# Designing a minibinder for a bacterial CopZ zinc binding domain-containing protein

Target sequence: MSDCCKPTNHSESVLCPSCNHKGKRIQLITLKSLLLPNALVKLDVRTTYYFCSTPSCNVVYFNEDGLIFQQHDLKVPVFQKDENLDTPVCYCFDWTRRKLNEAFDTDNDNKVINSISTHMKENRCGCEVNNPQGSCCLGNVKAYVKSLRAENVE

Starting binder: SRRYAIRELRSLLIKHEEEVVEALRFFHKLSEEKIAEAIRLMRNDAEKFLDFLNDNGIDAENLVYSLDIPDSDKDRMLAAIRIIEQ

Computed backbone of the complex, before any changes:
């Protein structure tokens, strides 16, 4: 009876229970789409979930109650959590690290970035159901290509 | 300082408002109602704008990387965000 006036703080950051870094709020549809069946049965649809992007951390999703899902609980590899050349950086259009490296090495990286941007403007991308982070891959692709430039200078 | 970083971020968000709005609309698929709120926050309170991004599942650094703006301005935005979110 006494809890009617306490507002939900939607701006509050929630910390990953394993690595203690801030999680990013994630939609339920992303988890429903990408969790393997044996993990999906544990999903509590009444809680808020967060994505852990920390490379050294095995946790992918966590909720406000401490429920976690790890890399092995997902249908697809999580590009923040490994360095595999065949892991997609852009999941919707299957741009793996290997393909981006090849595009960079042949001076075609701008064409790839422009293609992804065009597909997104044409509303072809479904990142919320294809990308473990539940959101746009364009920043991840641009950041990855930028890291390839930094490696060549250093 | 944190206060300087908030002012720096606000200045850059205003400078590149069109590019930020385009990214939020087309890459992050925010509704026009949420776009209007984002614009108000960018202009008035960069710290609350960062909270708004997180509430909508948008990584602030990922948003900055996605922008079609000069790398020097991206680097300034990233530096400011990292100070604010310490």

All structures and binding effects here are computed rather than measured, and may be mistaken.

## The binder's first and fifth helices and other contact sites

Round 1. How would you describe the impact of the binder substitutions Phe27Met/Lys29Ala/Tyr65Val on binding?

Prediction: Strongly negative, most likely. Originally, Phe27 nestles among target residues including Met120 and Leu138, Lys29 pairs with target Glu128, and Tyr65 covers target Gly139 and Ala143. The variant cannot be placed reliably, perhaps because it gives up aromatic packing and a salt bridge together.

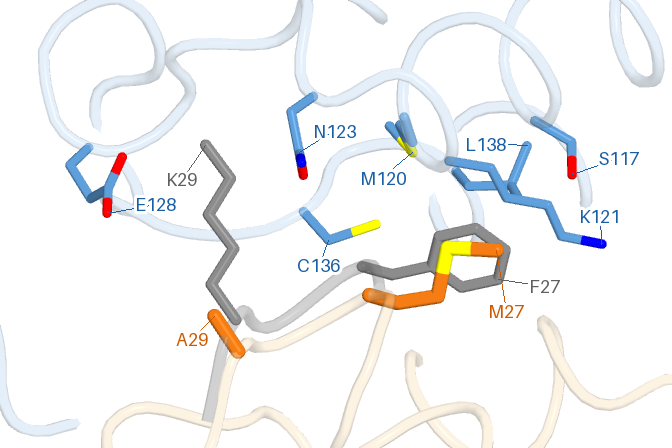
Phe27Met/Lys29Ala, with old side chains gray, new ones orange, and target residues, including Met120, Glu128 and Leu138, blue. Each close-up shows one of several predicted models, with close polar atoms joined by dashes; the text counts only contacts that most of the models share.

Round 2. Could you estimate whether Glu22Arg strengthens, weakens or preserves binding?

Prediction: Preserves it, by this estimate. A salt bridge to target Lys121 gives way to neighboring positive charges, possibly offset by a new bridge between binder Asp51 and target Lys22. The starting design remains the current lead.

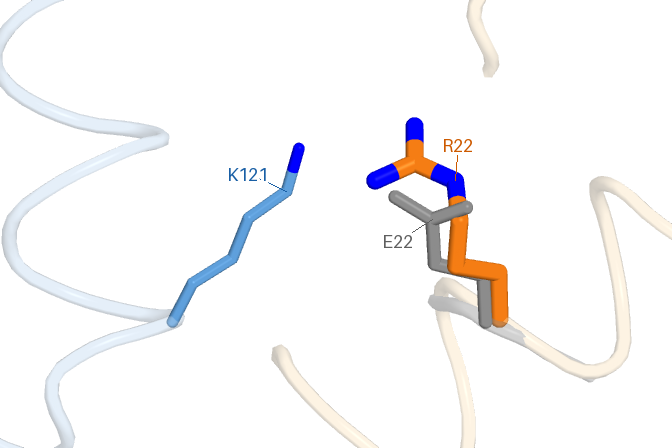
Glu22Arg beside target Lys121.

Round 3. I need a binder at least as good as the current lead. Does Asp71Glu clear that bar?

Prediction: Yes, and it is expected to surpass it. Asp71 has no lasting target contact, whereas glutamate forms a salt bridge with target Lys146. Its extra methylene probably supplies the reach. The substitution is carried forward.

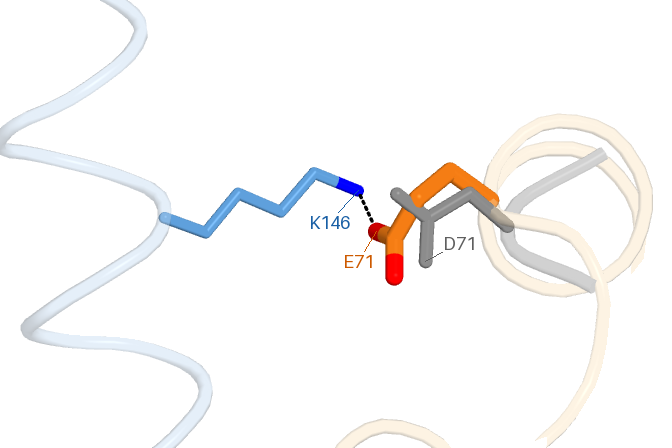
Asp71Glu beside target Lys146.

## The binder's middle helices and their surroundings

Round 4. What impact does Lys29Gly/Asn54Asp/Ile84Val have on binding?

Prediction: Negative, most likely. In the current lead, Lys29 hydrogen-bonds to the target's Asn123 and Met120 backbone, links that glycine loses. Asp54 gains a salt bridge to target Lys24 but gives up a hydrogen bond to the target's Arg25 backbone. Position 84 stays outside the interface.

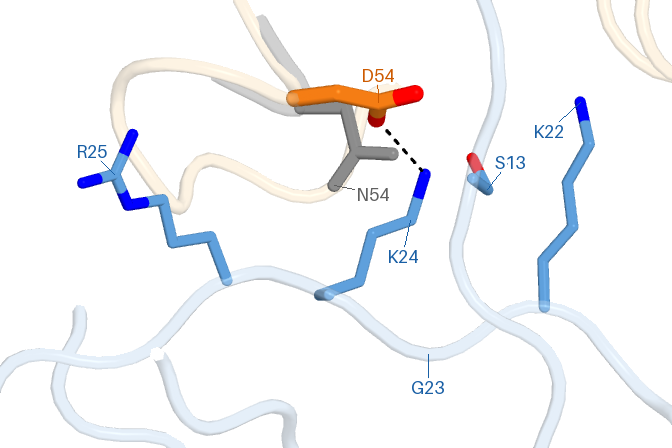
Asn54Asp with target Gly23, Lys24 and Arg25.

Round 5. Does Asn62His strengthen, weaken or preserve binding?

Prediction: Weakens it greatly, by this estimate. Asn62 only grazes target Gln133, Gly139 and Asn140, yet histidine leaves no dependable binding arrangement. The ring may be too bulky for this spot.

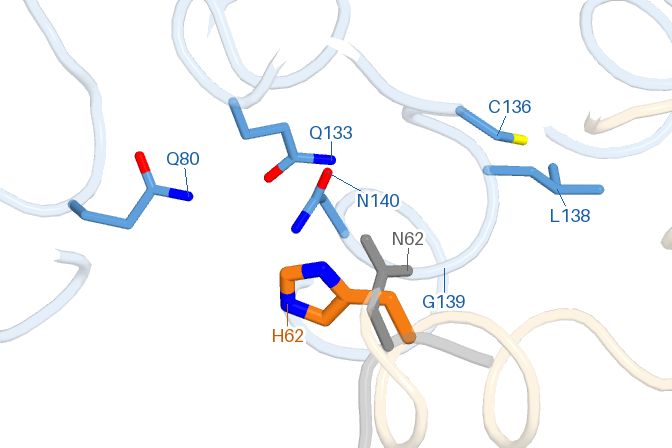
Asn62His with target Gln133, Gly139 and Asn140.

Round 6. Is Lys29Met/Asp68Trp/Asp75Trp at least as good as the current lead?

Prediction: No, it is expected to fall far short. No convincing complex emerges. Methionine cannot reproduce Lys29's hydrogen bonds, Trp75 lacks the charge that pairs with target Lys146, and Trp68 adds bulk near target Lys142. Any of these could contribute.

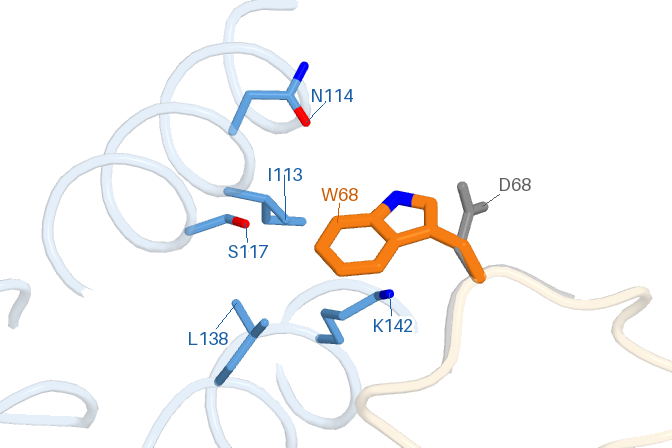
Asp68Trp with target Ile113, Leu138 and Lys142.

Round 7. How would you describe the effect of Phe26Val/Lys74Gln/Ile83Glu?

Prediction: Positive, most likely. Val26 still rests against target Lys121, and position 83 remains out of contact. Gln74 removes a positive charge near target Lys142, plausibly easing repulsion, although its effect is not isolated. Binder Asn54 also gains hydrogen bonds to the target backbone at Gly23 and Arg25, while binder Phe27 loses some packing. All three substitutions join the current lead.

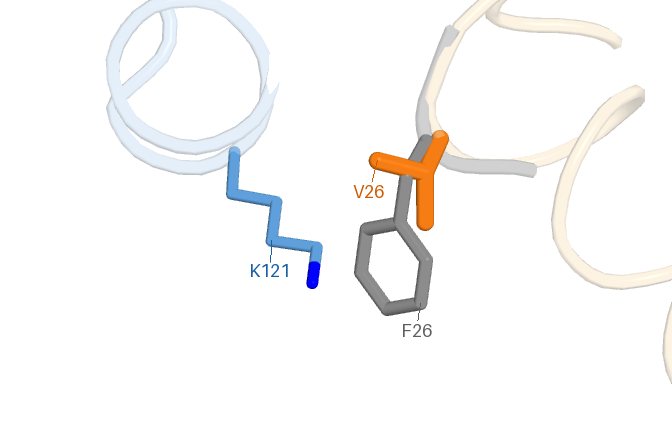
Phe26Val beside target Lys121.

Round 8. What is your best estimate for Ser66Phe: stronger, weaker or unchanged binding?

Prediction: Much weaker, by this estimate. Phenylalanine keeps serine's packing against target Leu138 and its backbone hydrogen bond to target Lys142, and adds packing against that lysine. These contacts do not explain the loss.

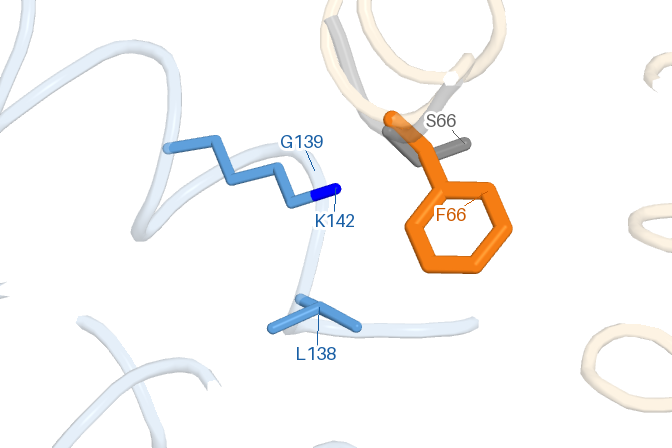
Ser66Phe with target Leu138, Gly139 and Lys142.

Round 9. Does Asn62Leu/Glu71Lys/Asp75Thr clear the bar set by the current lead?

Prediction: No, its computed binding falls short. Leu62 stays in contact but loses hydrogen bonds to the target backbone at Cys136, Gly139 and Asn140. The salt bridges to target Lys146 disappear, and Lys71 approaches the likewise positive target Arg149, suggesting a poorer match of charges.

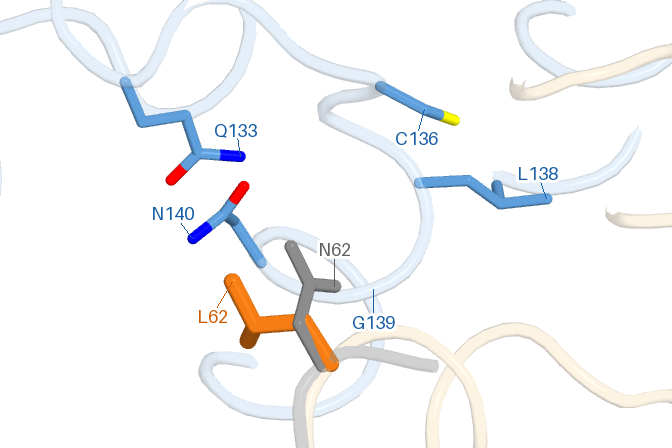
Asn62Leu with target Cys136, Gly139 and Asn140.

Round 10. How does Glu22Asp/Tyr65Arg/Glu71Asp affect binding?

Prediction: Very negatively, most likely. The shorter Asp22 and Asp71 lose touch with target Lys121 and Lys146, respectively, the latter undoing round 3. Arg65 still meets target Gly139 but no longer target Ala143, and its charge may suit this basic surface poorly. New salt bridges to target Lys24 and Arg25 apparently cannot compensate.

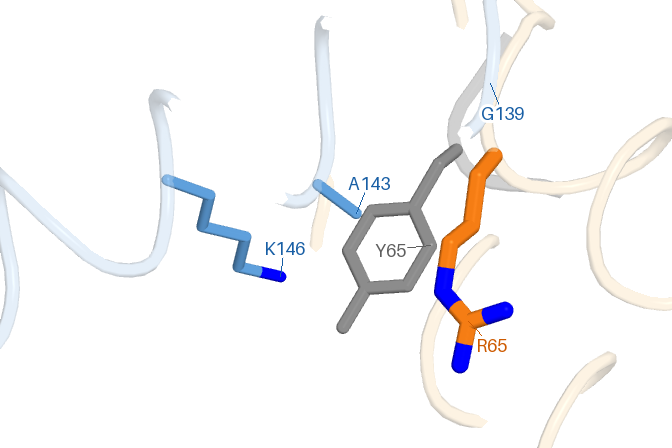
Tyr65Arg with target Gly139, Ala143 and Lys146.

## The target's Lys22–Arg25 loop and neighboring surfaces

Round 11. Would Glu22Trp/Lys29Thr/Asn54Asp strengthen, weaken or preserve binding?

Prediction: Weaken it greatly, by this estimate. Trp22 leans on target Lys121, and Asp54 forms salt bridges with target Lys22 and Lys24. However, Thr29 loses the hydrogen bonds to target Met120 and Asn123, and Asp54 the one to target Gly23. As in round 4, new charge pairs may not repay lost hydrogen bonds.

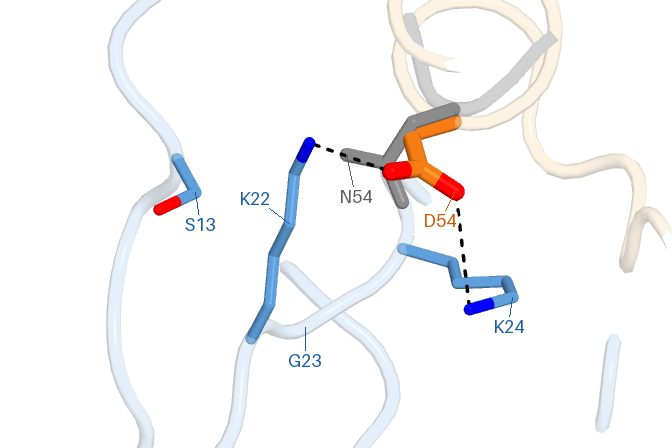
Asn54Asp with target Lys22, Gly23 and Lys24.

Round 12. Does Asn62Asp/Asp68Tyr/Glu71Ser at least match the current lead?

Prediction: No, its modelled binding falls far short. Asp62 hydrogen-bonds to target Asn140 but loses asparagine's links to the target backbone, perhaps because a carboxylate cannot donate hydrogen bonds. Tyr68 merely brushes the surface, and Ser71 forfeits the salt bridge to target Lys146.

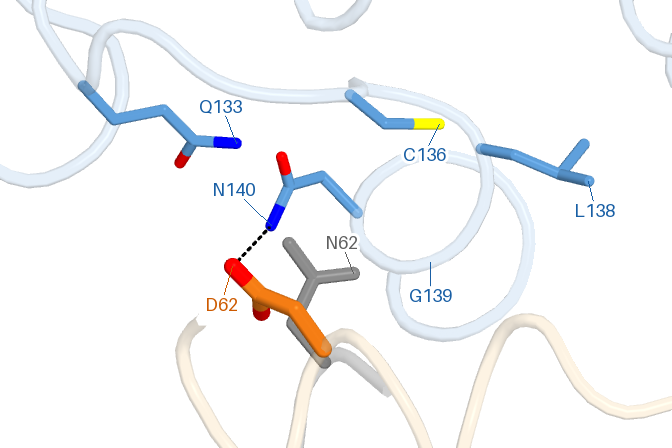
Asn62Asp with target Cys136, Gly139 and Asn140.

Round 13. What impact would you expect from Asn54Val/Gly57Thr/Asp68Tyr?

Prediction: Negative, most likely. Val54 keeps the backbone pairing with target Arg25 but loses the side-chain hydrogen bond to target Gly23. Thr57 adds packing and hydrogen bonds around target Arg25 and Ser135, while Tyr68 makes only glancing contact. Losing asparagine's amide or glycine's flexibility might outweigh those gains.

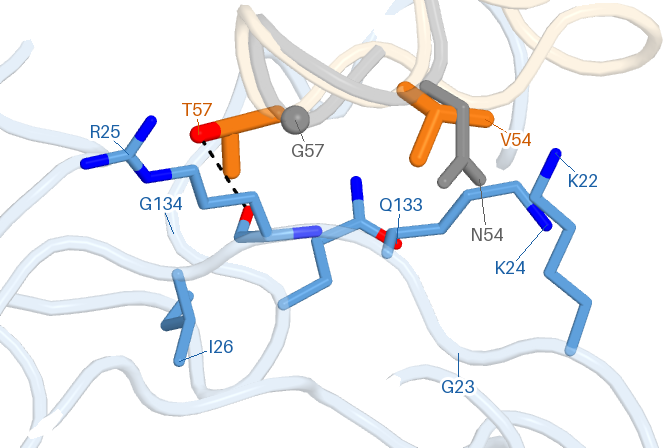
Asn54Val/Gly57Thr with target Gly23, Lys24, Arg25 and Ile26.

Round 14. By your estimate, does Glu22Tyr/Asn54Gln/Asn62Thr strengthen, weaken or preserve binding?

Prediction: Weakens it, as modelled. Tyr22 lies against target Lys121, and Gln54 retains asparagine's loop contacts. Thr62 hydrogen-bonds to target Asn140 but loses the links to the target backbone, a plausible though unisolated cause.

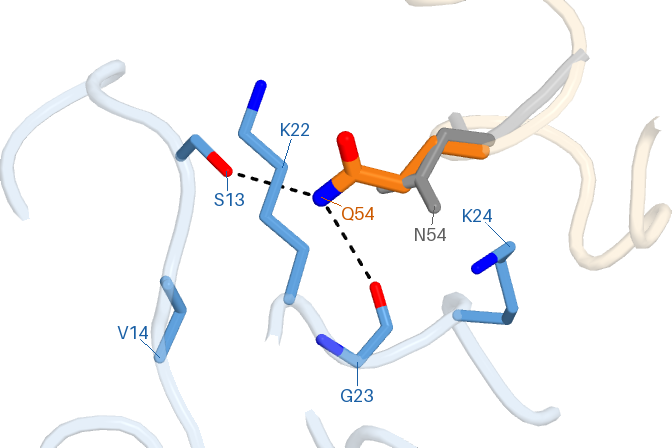
Asn54Gln with target Lys22, Gly23 and Lys24.

## The target's Met120 patch and the binder's loops

Round 15. I need to match or beat the current lead. Does Arg7Ala/Phe27Tyr/Glu85Arg qualify?

Prediction: Yes, its computed binding surpasses it. Tyr27 keeps the ring against target Met120, Cys136 and Leu138, and adds packing and a hydrogen bond with target Ser117. Positions 7 and 85 make no persistent contact before or after, so the hydroxyl is a plausible contributor, though never tested alone. All three substitutions are carried forward.

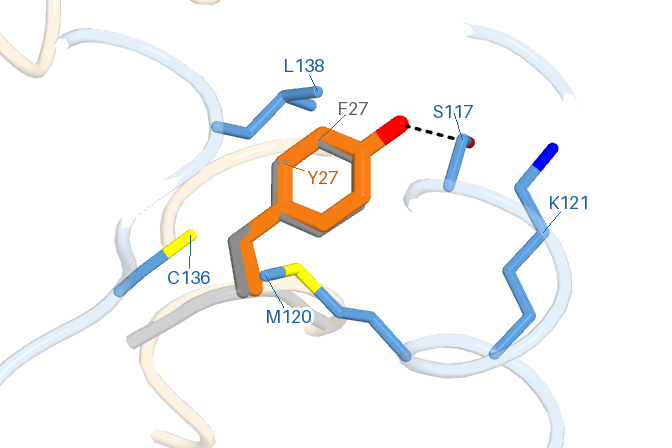
Phe27Tyr with target Ser117, Met120, Cys136 and Leu138.

Round 16. How would you describe the impact of Asp55Thr/Gly57Tyr/Leu67Val?

Prediction: Strongly negative, most likely. Tyr57 trades glycine's backbone hydrogen bond to target Lys24 for packing along target Arg25 to Gln27. Thr55 still skims target Arg25, and Val67 drops out of contact. Binder Tyr27, Asp51 and Asn54 each lose an interaction, suggesting that the binder shifts.

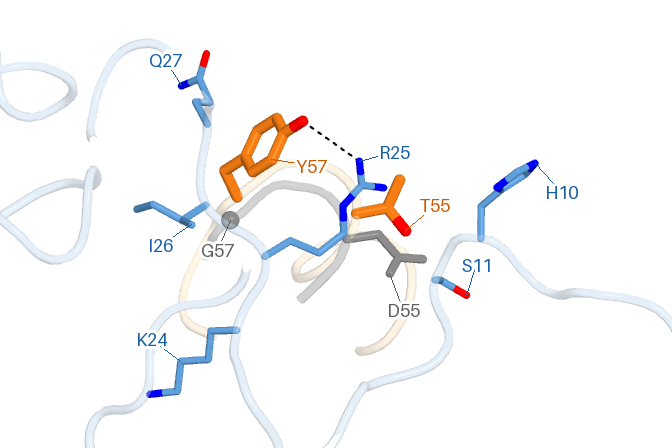
Gly57Tyr/Asp55Thr with target Lys24, Arg25, Ile26 and Gln27.

Round 17. Could you estimate whether Val26Tyr/Tyr27Thr/Lys29Gln strengthens, weakens or preserves binding?

Prediction: Weakens it greatly, by this estimate. Tyr26 maintains contact with target Lys121, but the small Thr27 reaches only target Cys136, probably leaving the hydrophobic patch underfilled. Gln29 hydrogen-bonds to target Asn123 instead of the target's Met120 backbone.

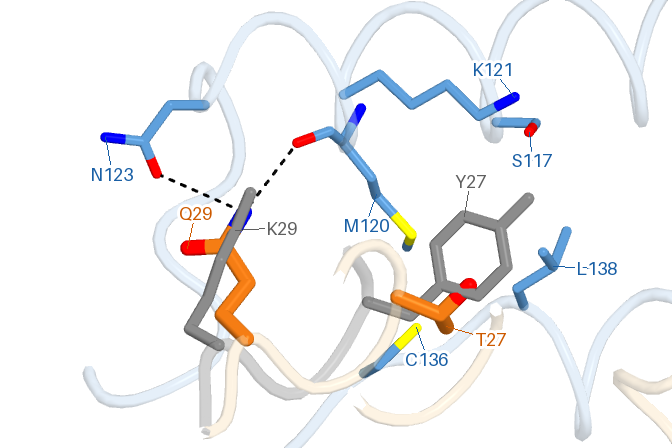
Tyr27Thr/Lys29Gln with target Ser117, Met120, Asn123 and Cys136.

## The whole interface

The best design comes from round 15 and carries Arg7Ala/Phe26Val/Phe27Tyr/Asp71Glu/Lys74Gln/Ile83Glu/Glu85Arg. It is predicted to bind far better than the starting design, with a confidently modelled interface.

Final binder: SRRYAIAELRSLLIKHEEEVVEALRVYHKLSEEKIAEAIRLMRNDAEKFLDFLNDNGIDAENLVYSLDIPESDQDRMLAAIREIRQ

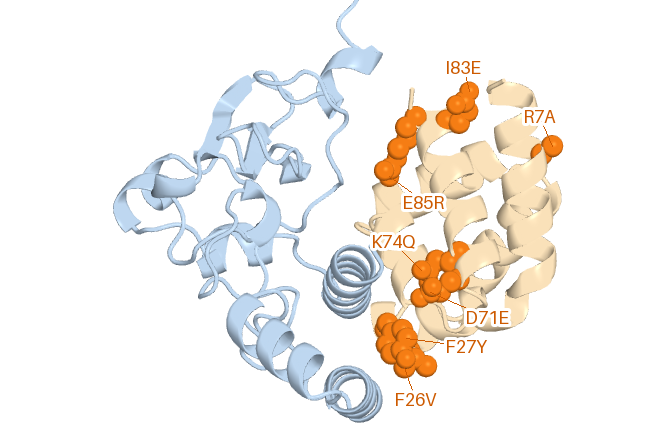
The final complex, with the target pale blue, the binder pale orange, and side chains that differ from the start as orange spheres.

What does this target want from a binder?

The predictions favor an aromatic ring at binder position 27 against target Met120, Cys136 and Leu138, with tyrosine also hydrogen-bonding to target Ser117. Nearby, valine suffices at binder position 26, and binder Lys29 reaches the target backbone.

Facing the target's basic Lys142 and Lys146, they favor acidic or neutral side chains: glutamate rather than aspartate at 71, glutamine at 74 and aspartate at 75. Binder Asn62, Tyr65 and Ser66 cover the target's Leu138–Ala143 stretch, where 62 and 66 appear to need compact residues. Along the target's Lys22–Arg25 loop, binder Asp51 supplies a salt bridge, while Asn54 and Gly57 supply hydrogen bonds.

The predictions argue most directly against histidine at 62 and phenylalanine at 66, each tested alone. Combined substitutions also caution against replacing binder Lys29, Asn54 or Gly57, removing the rings at 27 and 65, or stripping away the acids facing target Lys146, even when new contacts appear in exchange.